Researcher: The target is a CHCH domain-containing protein from Heterotrichida.

Target sequence: MSWNFFDSWKSKRSSEKPIKCNEKEMADQESKCKKIYSVWQECVDNCGFNDPVCREKHLDKYYKCVTIQNRMKTYLLDQDLHK

Starting minibinder: SSEEEVVRILRDALRFLEKNGKPFEDEEMNIAGFVKDDRAVMALRIDGKIFIGLVERRGDEYEADILPPPGAPPEKVREAAERMLEALKRLLSQ

Here is the predicted structure of the unmutated complex.
Amino acid sequence: MSWNFFDSWKSKRSSEKPIKCNEKEMADQESKCKKIYSVWQECVDNCGFNDPVCREKHLDKYYKCVTIQNRMKTYLLDQDLHK
Amino acid sequence: SSEEEVVRILRDALRFLEKNGKPFEDEEMNIAGFVKDDRAVMALRIDGKIFIGLVERRGDEYEADILPPPGAPPEKVREAAERMLEALKRLLSQ
């Protein structure tokens, strides 16, 4: 069993770069993530938390969307702090 | 790209624990997931919305990384983390 798997995962998340965007692009991303979440939740409601299709197809899309959303938020927060 | 690799690490963590961990379900806490050693991936339902957490204990310290539903207020994210950490404590006391 490798503890390095989880430590590597945390390290990579903390090193993600901001994504340059404006407020309109941020709002579009949030709307996209909300739609993806709804599809994933329907899959889970029908098939269960651990269903491979729900996890590999729908949860993966949601995670990718939220990761991009968070990197956009980081960029916008950094811009506000340096106004 | 490296960004896709970071996102895939969360998916690989769930696969790793599904393959190598022990499944659990806590009907009282409305939580399900997989646990191995002092780490777990959990799904928690609050008011019909699902929170996913990667939760661990390191000695006397606990840490939770929460993937919340859209628009979840910070207070609900904190509640989810606290409930998932409690679920981990119950699992590890068995």

Modeller: All structures and binding outcomes here are computational predictions, and none has been measured.

Researcher: The binder changes D12E, I50D and E63Y would impair recognition of the target. True?

Modeller: True, predicted recognition is impaired, so the starting design stays. There, binder Ile50 on strand 4 rests against target Trp40 and Val44, Glu63 on strand 5 pairs with target Lys10, and Asp12 on helix 1 grazes target Phe5. The mutant cannot be placed reliably, so its contacts are unknown. A charge beside that hydrophobic patch and a lost salt bridge are both plausible costs.

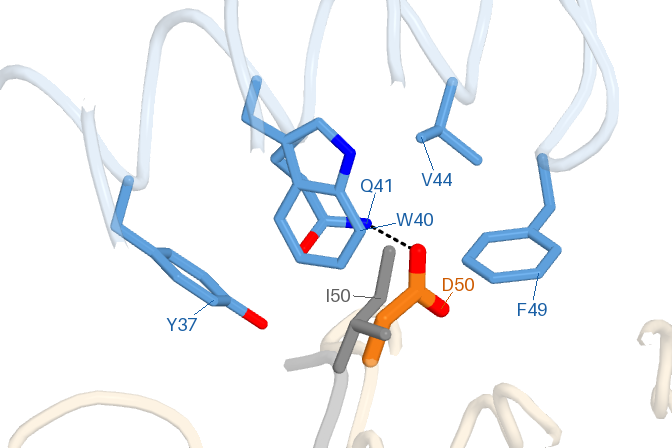
I50D is shown near target Tyr37, Trp40 and Val44, with the old side chain gray, the new one orange and target residues blue. Throughout, dashed lines are the polar contacts of just the one model drawn; the text follows the consensus of the predictions, so the two can differ.

Researcher: Does the I9W and L10M mutant represent an improvement in binding?

Modeller: Yes, a predicted improvement, making it the best design so far. On binder helix 1, Ile9 has no steady partner, whereas the new tryptophan meets target Phe5 and Trp9. Binder Met10 keeps the leucine's contact with target Tyr63 and also reaches target Trp9. Covering more aromatic surface probably helps, though either change could be responsible.

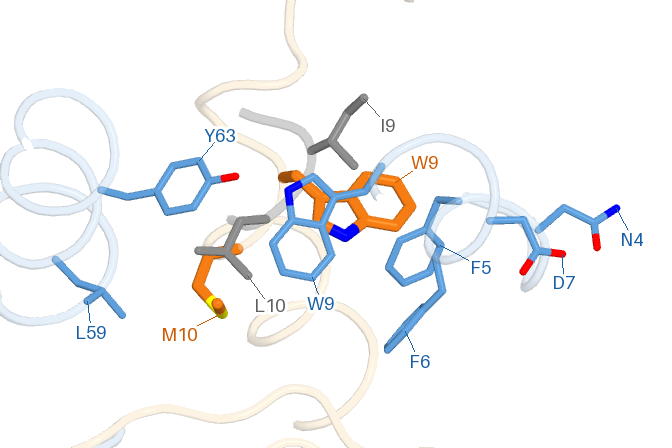
I9W and L10M are shown with target Phe5, Trp9 and Tyr63.

Researcher: How does adding D12E and K36L look for binding?

Modeller: Poor; modelled binding deteriorates, and the pair is not kept. On binder helix 1, Asp12 lies against target Met1, while Glu12 only brushes target Phe5. On binder strand 2, both Lys36 and Leu36 touch target Trp3. These small differences do not clearly explain the decline.

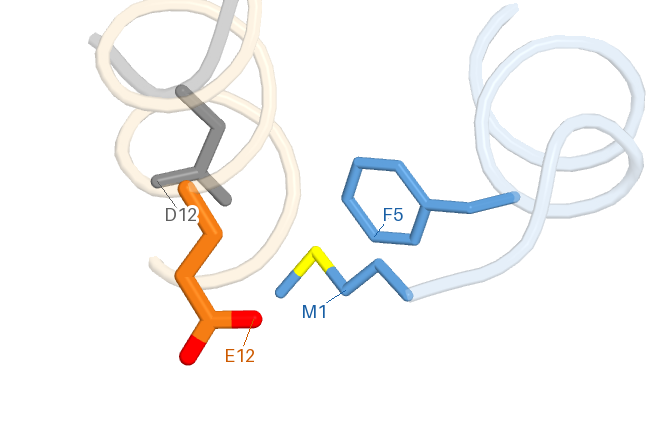
D12E is shown beside target Met1 and Phe5.

Researcher: Is A43G with I52V likely to strengthen binding?

Modeller: Yes, the predicted gain is large, and this becomes the best design so far. On binder strand 3, Gly43 nearly gives up the alanine's contact with target Phe49. On strand 4, Val52 retains the isoleucine's partners, target Trp40 and Phe49, and adds Leu59. Binder Lys49 also gains contact with target Tyr37. Smaller side chains may let the sheet settle better against these bulky rings, but the two changes cannot be credited separately.

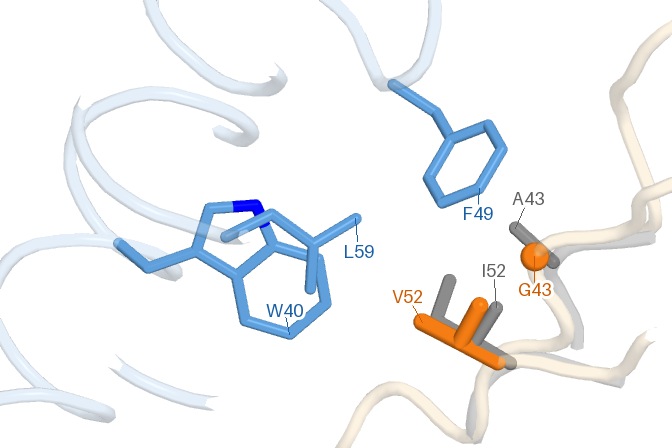
I52V and A43G are shown with target Trp40, Phe49 and Leu59.

Researcher: V7H with L67F would impair recognition. True?

Modeller: True, predicted recognition suffers badly, and neither is kept. Binder Leu67 on strand 5 nestles among target Tyr62, Tyr63 and Val66, but phenylalanine retains only Tyr63, suggesting that the rigid ring fits less well. On helix 1, replacing Val7 with histidine trades target Lys64 for Tyr63, Val66 and a hydrogen bond to Thr67. A new hydrogen bond need not mean a better interface.

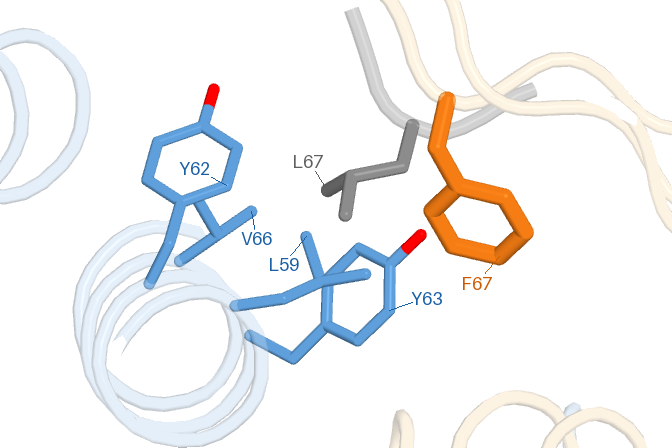
L67F is shown among target Tyr62, Tyr63 and Val66.

Researcher: Does W9I with D65L improve on the best design so far?

Modeller: No, it is a large predicted regression and is set aside. Binder Trp9 contacts target Phe5, Ser8 and Trp9, whereas isoleucine here just skims Phe5. Binder Asp65 on strand 5 touches target Trp9 and forms a salt bridge with target Arg13. Leucine cannot pair with that charge and meets target Phe6 instead. Either loss could contribute.

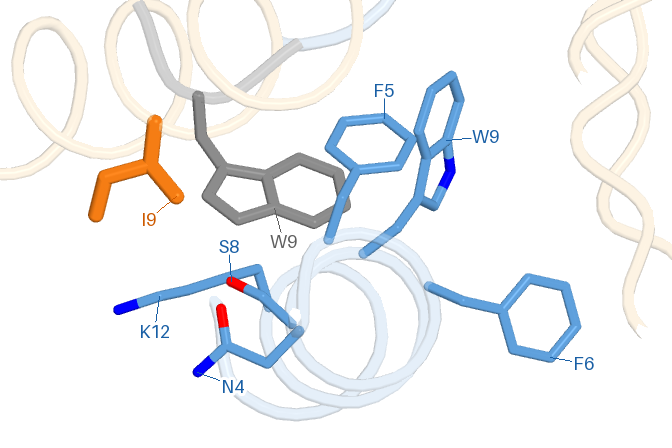
W9I is shown against target Phe5, Ser8 and Trp9.

Researcher: How do D12E, F34L and P68I look for binding?

Modeller: Very poor; computed binding deteriorates sharply, so none is adopted. Binder Phe34 on strand 2 leans on target Asn50, which the smaller leucine hardly reaches. Binder Glu12 loses the aspartate's faint touch on target Phe5. In the binder's loop, Ile68 preserves the proline's backbone hydrogen bond to target Tyr62, though it may leave the loop less rigid. The whole binder shifts, making the cause hard to locate.

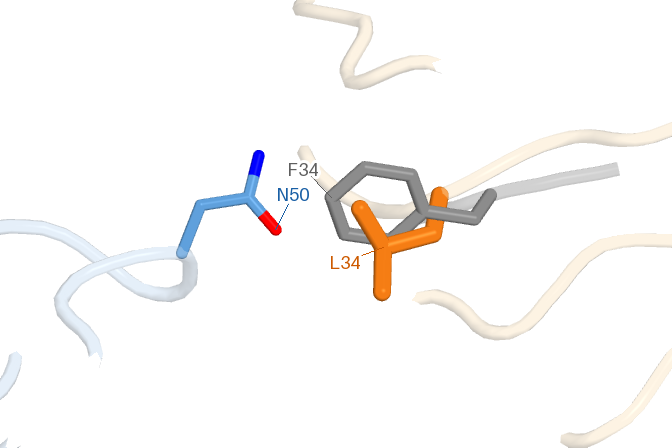
F34L is shown next to target Asn50.

Researcher: Are W9I, D12E and K36L together likely to strengthen binding?

Modeller: Yes, predicted binding improves, and all three enter the best design so far. Binder Ile9 keeps the tryptophan's contacts with target Ser8 and Trp9 and exchanges target Phe5 for Lys12. Binder positions 12 and 36 let go of target Phe5 and Trp3, respectively. Elsewhere, binder Ser2 gains a hydrogen bond to target Arg71, and binder Glu4 a salt bridge to target Lys64, so helix 1 may be better seated. Each change also appears in an earlier losing mutant, which suggests that their value depends on the surrounding sequence.

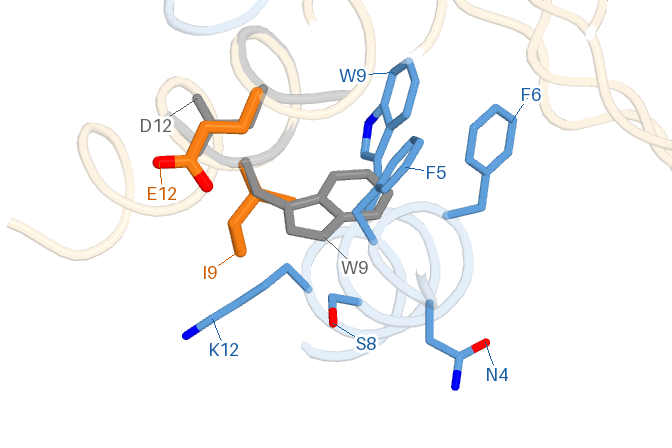
W9I and D12E are shown near target Phe5, Ser8, Trp9 and Lys12.

Researcher: V6A with R11K would impair recognition. True?

Modeller: Not true; predicted recognition stays about steady, and the best design so far is unchanged. On binder helix 1, Val6 sits against target Lys12 and Tyr63, which alanine only brushes. Binder Lys11 keeps the arginine's salt bridge to target Asp60 and turns its contact with target Glu56 into another. Better charge pairing may offset the lighter packing, or both changes may matter little.

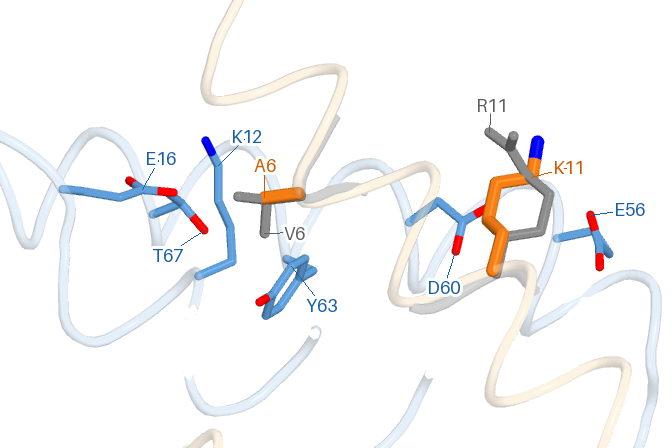
V6A and R11K are shown with target Lys12, Glu56, Asp60 and Tyr63.

Researcher: Does E3L with A32S represent an improvement in binding?

Modeller: No, a large regression is predicted, and both are dropped. Binder Glu3, early in helix 1, touches target Ile68 and pairs with Arg71. Leucine instead meets target Val66 and makes a backbone hydrogen bond with target Glu16. On binder strand 2, Ala32 rests on target Phe49, while the more polar serine scarcely reaches it. Both the charge pair and the small hydrophobic contact may matter.

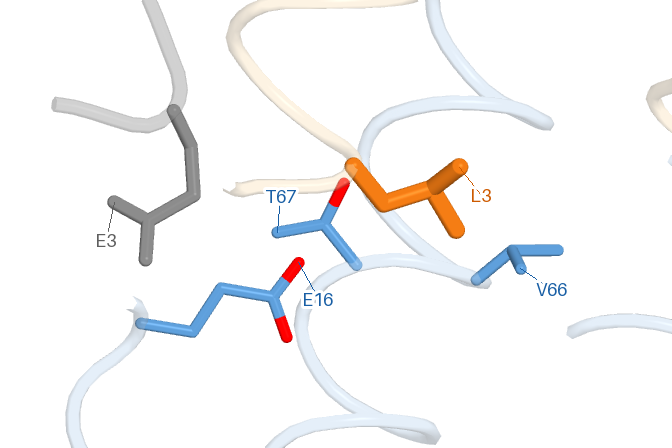
E3L is shown near target Glu16, Val66 and Thr67, with the old binder laid onto the new pose.

Researcher: How does E3L with M10V look for binding?

Modeller: Very poor; modelled binding falls steeply, and the mutant is not kept. Binder Leu3 again trades target Ile68 and Arg71 for Val66. Binder Met10 spans target Trp9, Asp60 and Tyr63, but valine holds none of them, and the binder moves on the target. Valine is probably too short for that span, and its branched shape is less suited to a helix, although its effect is not isolated.

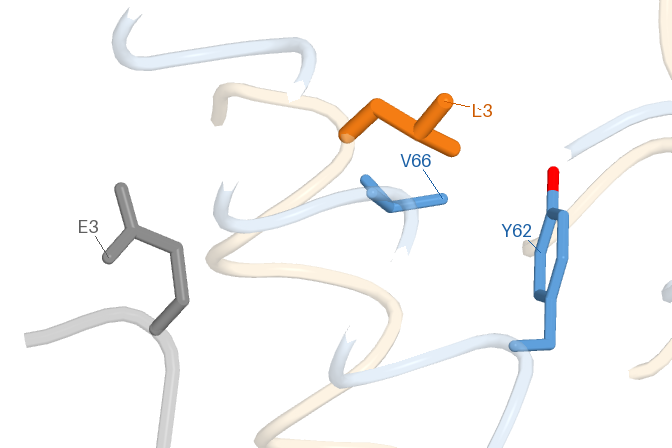
E3L is shown near target Tyr62 and Val66, with the old binder superimposed on the new pose.

Researcher: Is E3L with I66V likely to strengthen binding?

Modeller: No, it is expected to weaken binding greatly, so the best design so far stands. Binder Leu3 has no lasting contact here, and binder Ser2 loses its hydrogen bond to target Arg71. On strand 5, shortening Ile66 to valine removes only a glancing contact with target Arg13. That makes the missing glutamate the likelier cause.

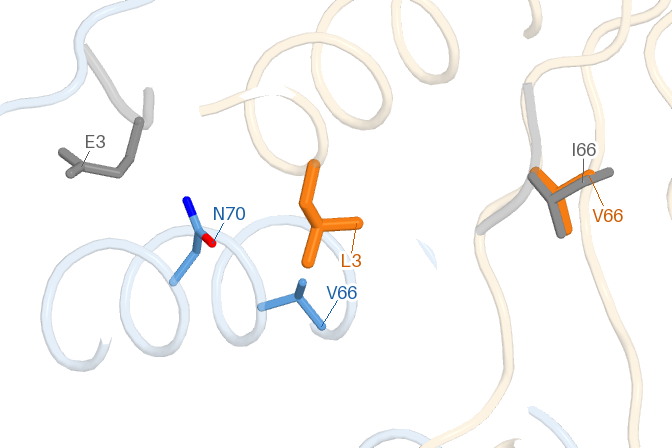
E3L and I66V are shown with target Val66 and Asn70, with the old binder overlaid on the new pose.

Researcher: E3L with L54Y would impair recognition. True?

Modeller: True, predicted recognition is severely impaired, and neither is carried forward. Binder Leu3 touches target Asn70, with no salt bridge to Arg71. Binder Leu54 on strand 4 fits against target Phe6 and Trp9, whereas tyrosine finds no stable partner, and the binder sits differently. A larger ring with a polar tip may not suit that space.

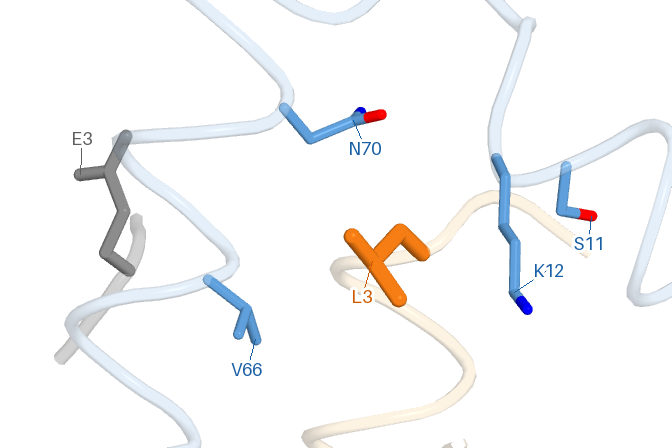
E3L is shown with target Lys12, Val66 and Asn70, with the old binder aligned to the new pose.

Researcher: Does the E3K and R15T mutant improve binding?

Modeller: No, it is a predicted regression and is left behind. Binder Lys3 puts a positive charge beside target Arg71, where glutamate offers an attractive one. Further along helix 1, Thr15 loses the salt bridge that Arg15 makes with target Glu56. Both changes reduce charge complementarity, which plausibly explains the result.

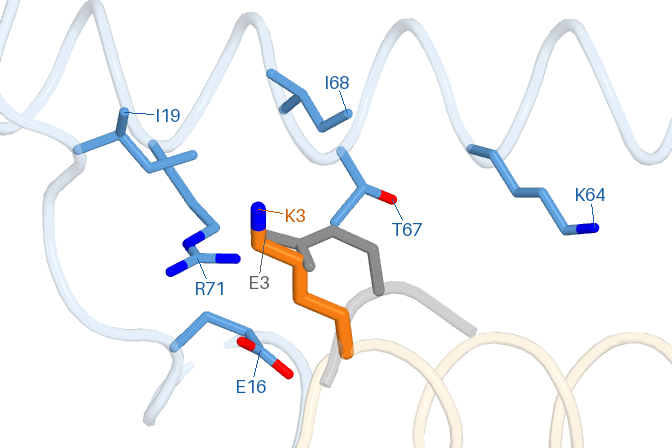
E3K is shown near target Lys64, Ile68 and Arg71.

Researcher: How do K22R, A32S and L54Y look for binding?

Modeller: Poor; computed binding deteriorates, and none is retained. Binder position 22 on strand 1 has no steady target contact as either lysine or arginine. Binder Ser32 again loosens the contact with target Phe49, and Tyr54 again loses target Phe6 and Trp9. Poorer hydrophobic packing is a reasonable inference, although binder Ser2 and Glu4 also lose their polar links to the target.

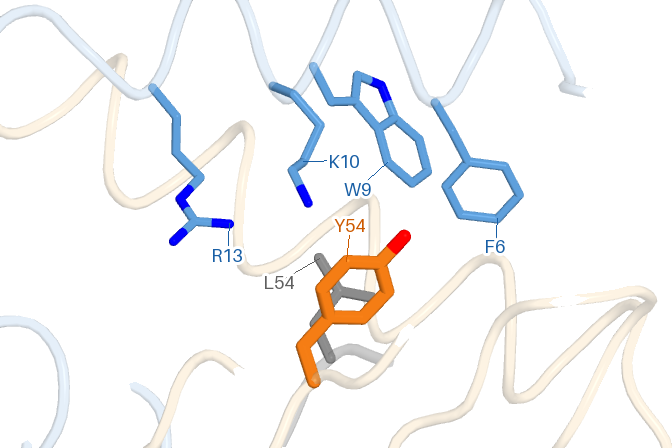
L54Y is shown beside target Phe6, Trp9, Lys10 and Arg13.

Researcher: Is E63D with I66M likely to strengthen binding?

Modeller: No, the prediction is roughly neutral, so the best design so far stays. Both lie on binder strand 5. Asp63 preserves the glutamate's salt bridge with target Lys10, suggesting that either acid can serve. Met66 makes a backbone hydrogen bond with target Arg13, which isoleucine only grazes, without an evident net benefit.

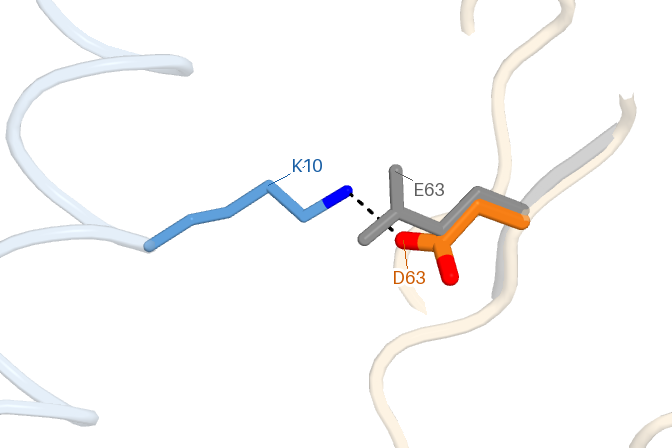
E63D is shown with target Lys10.

Researcher: F34W with D65Y would impair recognition. True?

Modeller: True, and the predicted loss is large, so both are discarded. Binder Trp34 lies against target Asn50, as phenylalanine does, but neighbouring Gly33 loses its backbone hydrogen bond to that residue. Binder Tyr65 reaches target Trp9 and Tyr63 at the cost of the aspartate's salt bridge to target Arg13. The added aromatic packing apparently fails to make up for those polar interactions.

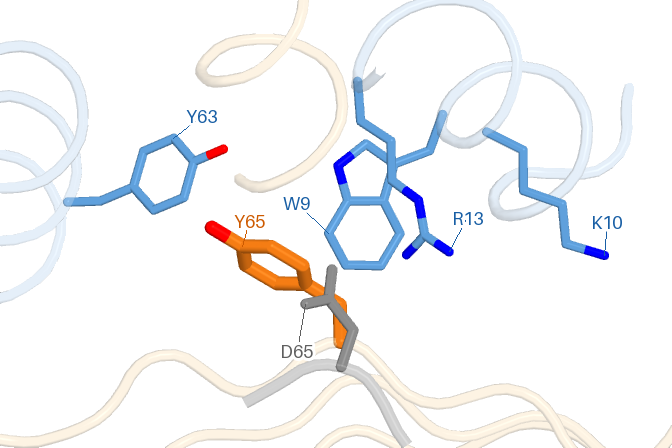
D65Y is shown among target Trp9, Arg13 and Tyr63.

Researcher: Does G43S with P70R represent an improvement in binding?

Modeller: No, it is a large computed regression and is not adopted. In the best design so far, binder Gly43 lightly touches target Phe49, and the binder's loop residue Pro70 tucks against target Lys34, Tyr37 and Tyr62. The mutant's placement is too uncertain to assign contacts. Serine might crowd target Phe49, while arginine would replace a compact ring with a flexible positive side chain near target Lys34.

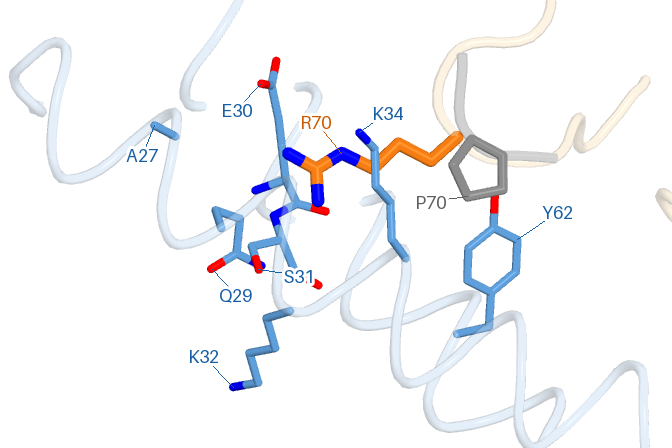
P70R is shown near target Glu30, Lys34 and Tyr62, with the mutant laid onto the earlier design's pose.

Researcher: How do E18M, I50F and D65A look for binding?

Modeller: Very poor; predicted binding drops sharply, and none is kept. On binder helix 1, Met18 touches target Arg55 but cannot form the glutamate's salt bridge. Binder Ala65 likewise gives up target Arg13 and meets Phe6. Binder Phe50 keeps the isoleucine's contacts with target Trp40 and Val44 and adds Phe49, yet the binder shifts and loses contacts at the start of helix 1. The missing charges, the extra bulk or both could be responsible.

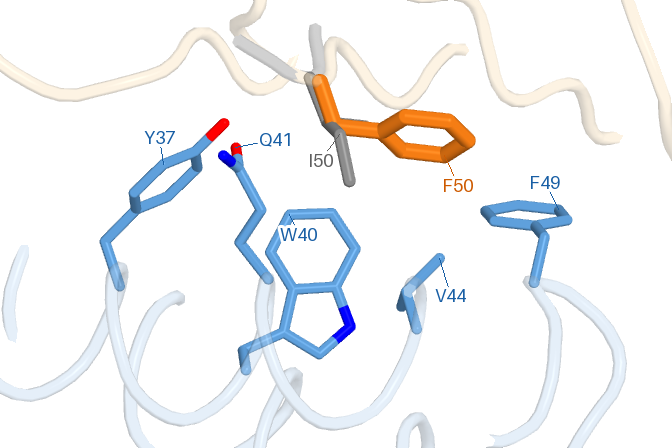
I50F is shown with target Tyr37, Trp40, Gln41, Val44 and Phe49.

Researcher: Which design is best overall?

Modeller: The one carrying L10M, D12E, K36L, A43G and I52V, with position 9 back at its original isoleucine. It is predicted to bind far better than the start, and its interface is modelled with confidence.

Final sequence: SSEEEVVRIMREALRFLEKNGKPFEDEEMNIAGFVLDDRAVMGLRIDGKIFVGLVERRGDEYEADILPPPGAPPEKVREAAERMLEALKRLLSQ

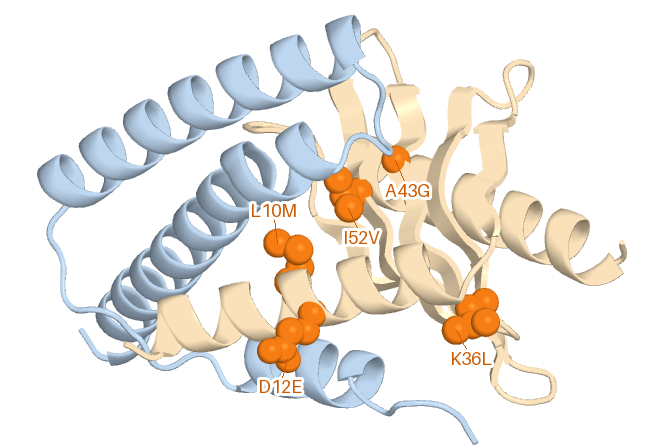
The final complex is shown with the target pale blue, the binder pale orange and side chains that differ from the start as orange spheres.

Researcher: What does this target want from a binder?

Modeller: The predictions favor closely fitted hydrophobic side chains against its aromatic surfaces. On the binder, that means a long, flexible Met10 between target Trp9 and Tyr63, Leu54 against target Phe6 and Trp9, Ile50 against target Trp40 and Val44, and Leu67 and Pro70 around target Tyr62. Near target Phe49 they favor small binder residues, namely Ala32, Gly43 and Val52, with binder Phe34 covering target Asn50.

They also favor matching charges around that core. Binder Glu3, Glu4, Glu18 and Asp65 face target Arg71, Lys64, Arg55 and Arg13, respectively, and either acid at binder position 63 suits target Lys10. Positive side chains at binder positions 11 and 15 complement target Asp60 and Glu56.

Because the changes come in groups, these preferences remain inferences. The most consistent warnings are against removing the acid at binder position 3 or 65, or introducing Tyr54 or Ser32. The predictions also discourage shortening Met10 to valine, enlarging Leu67 to phenylalanine, and placing a charge at binder position 50 or 70.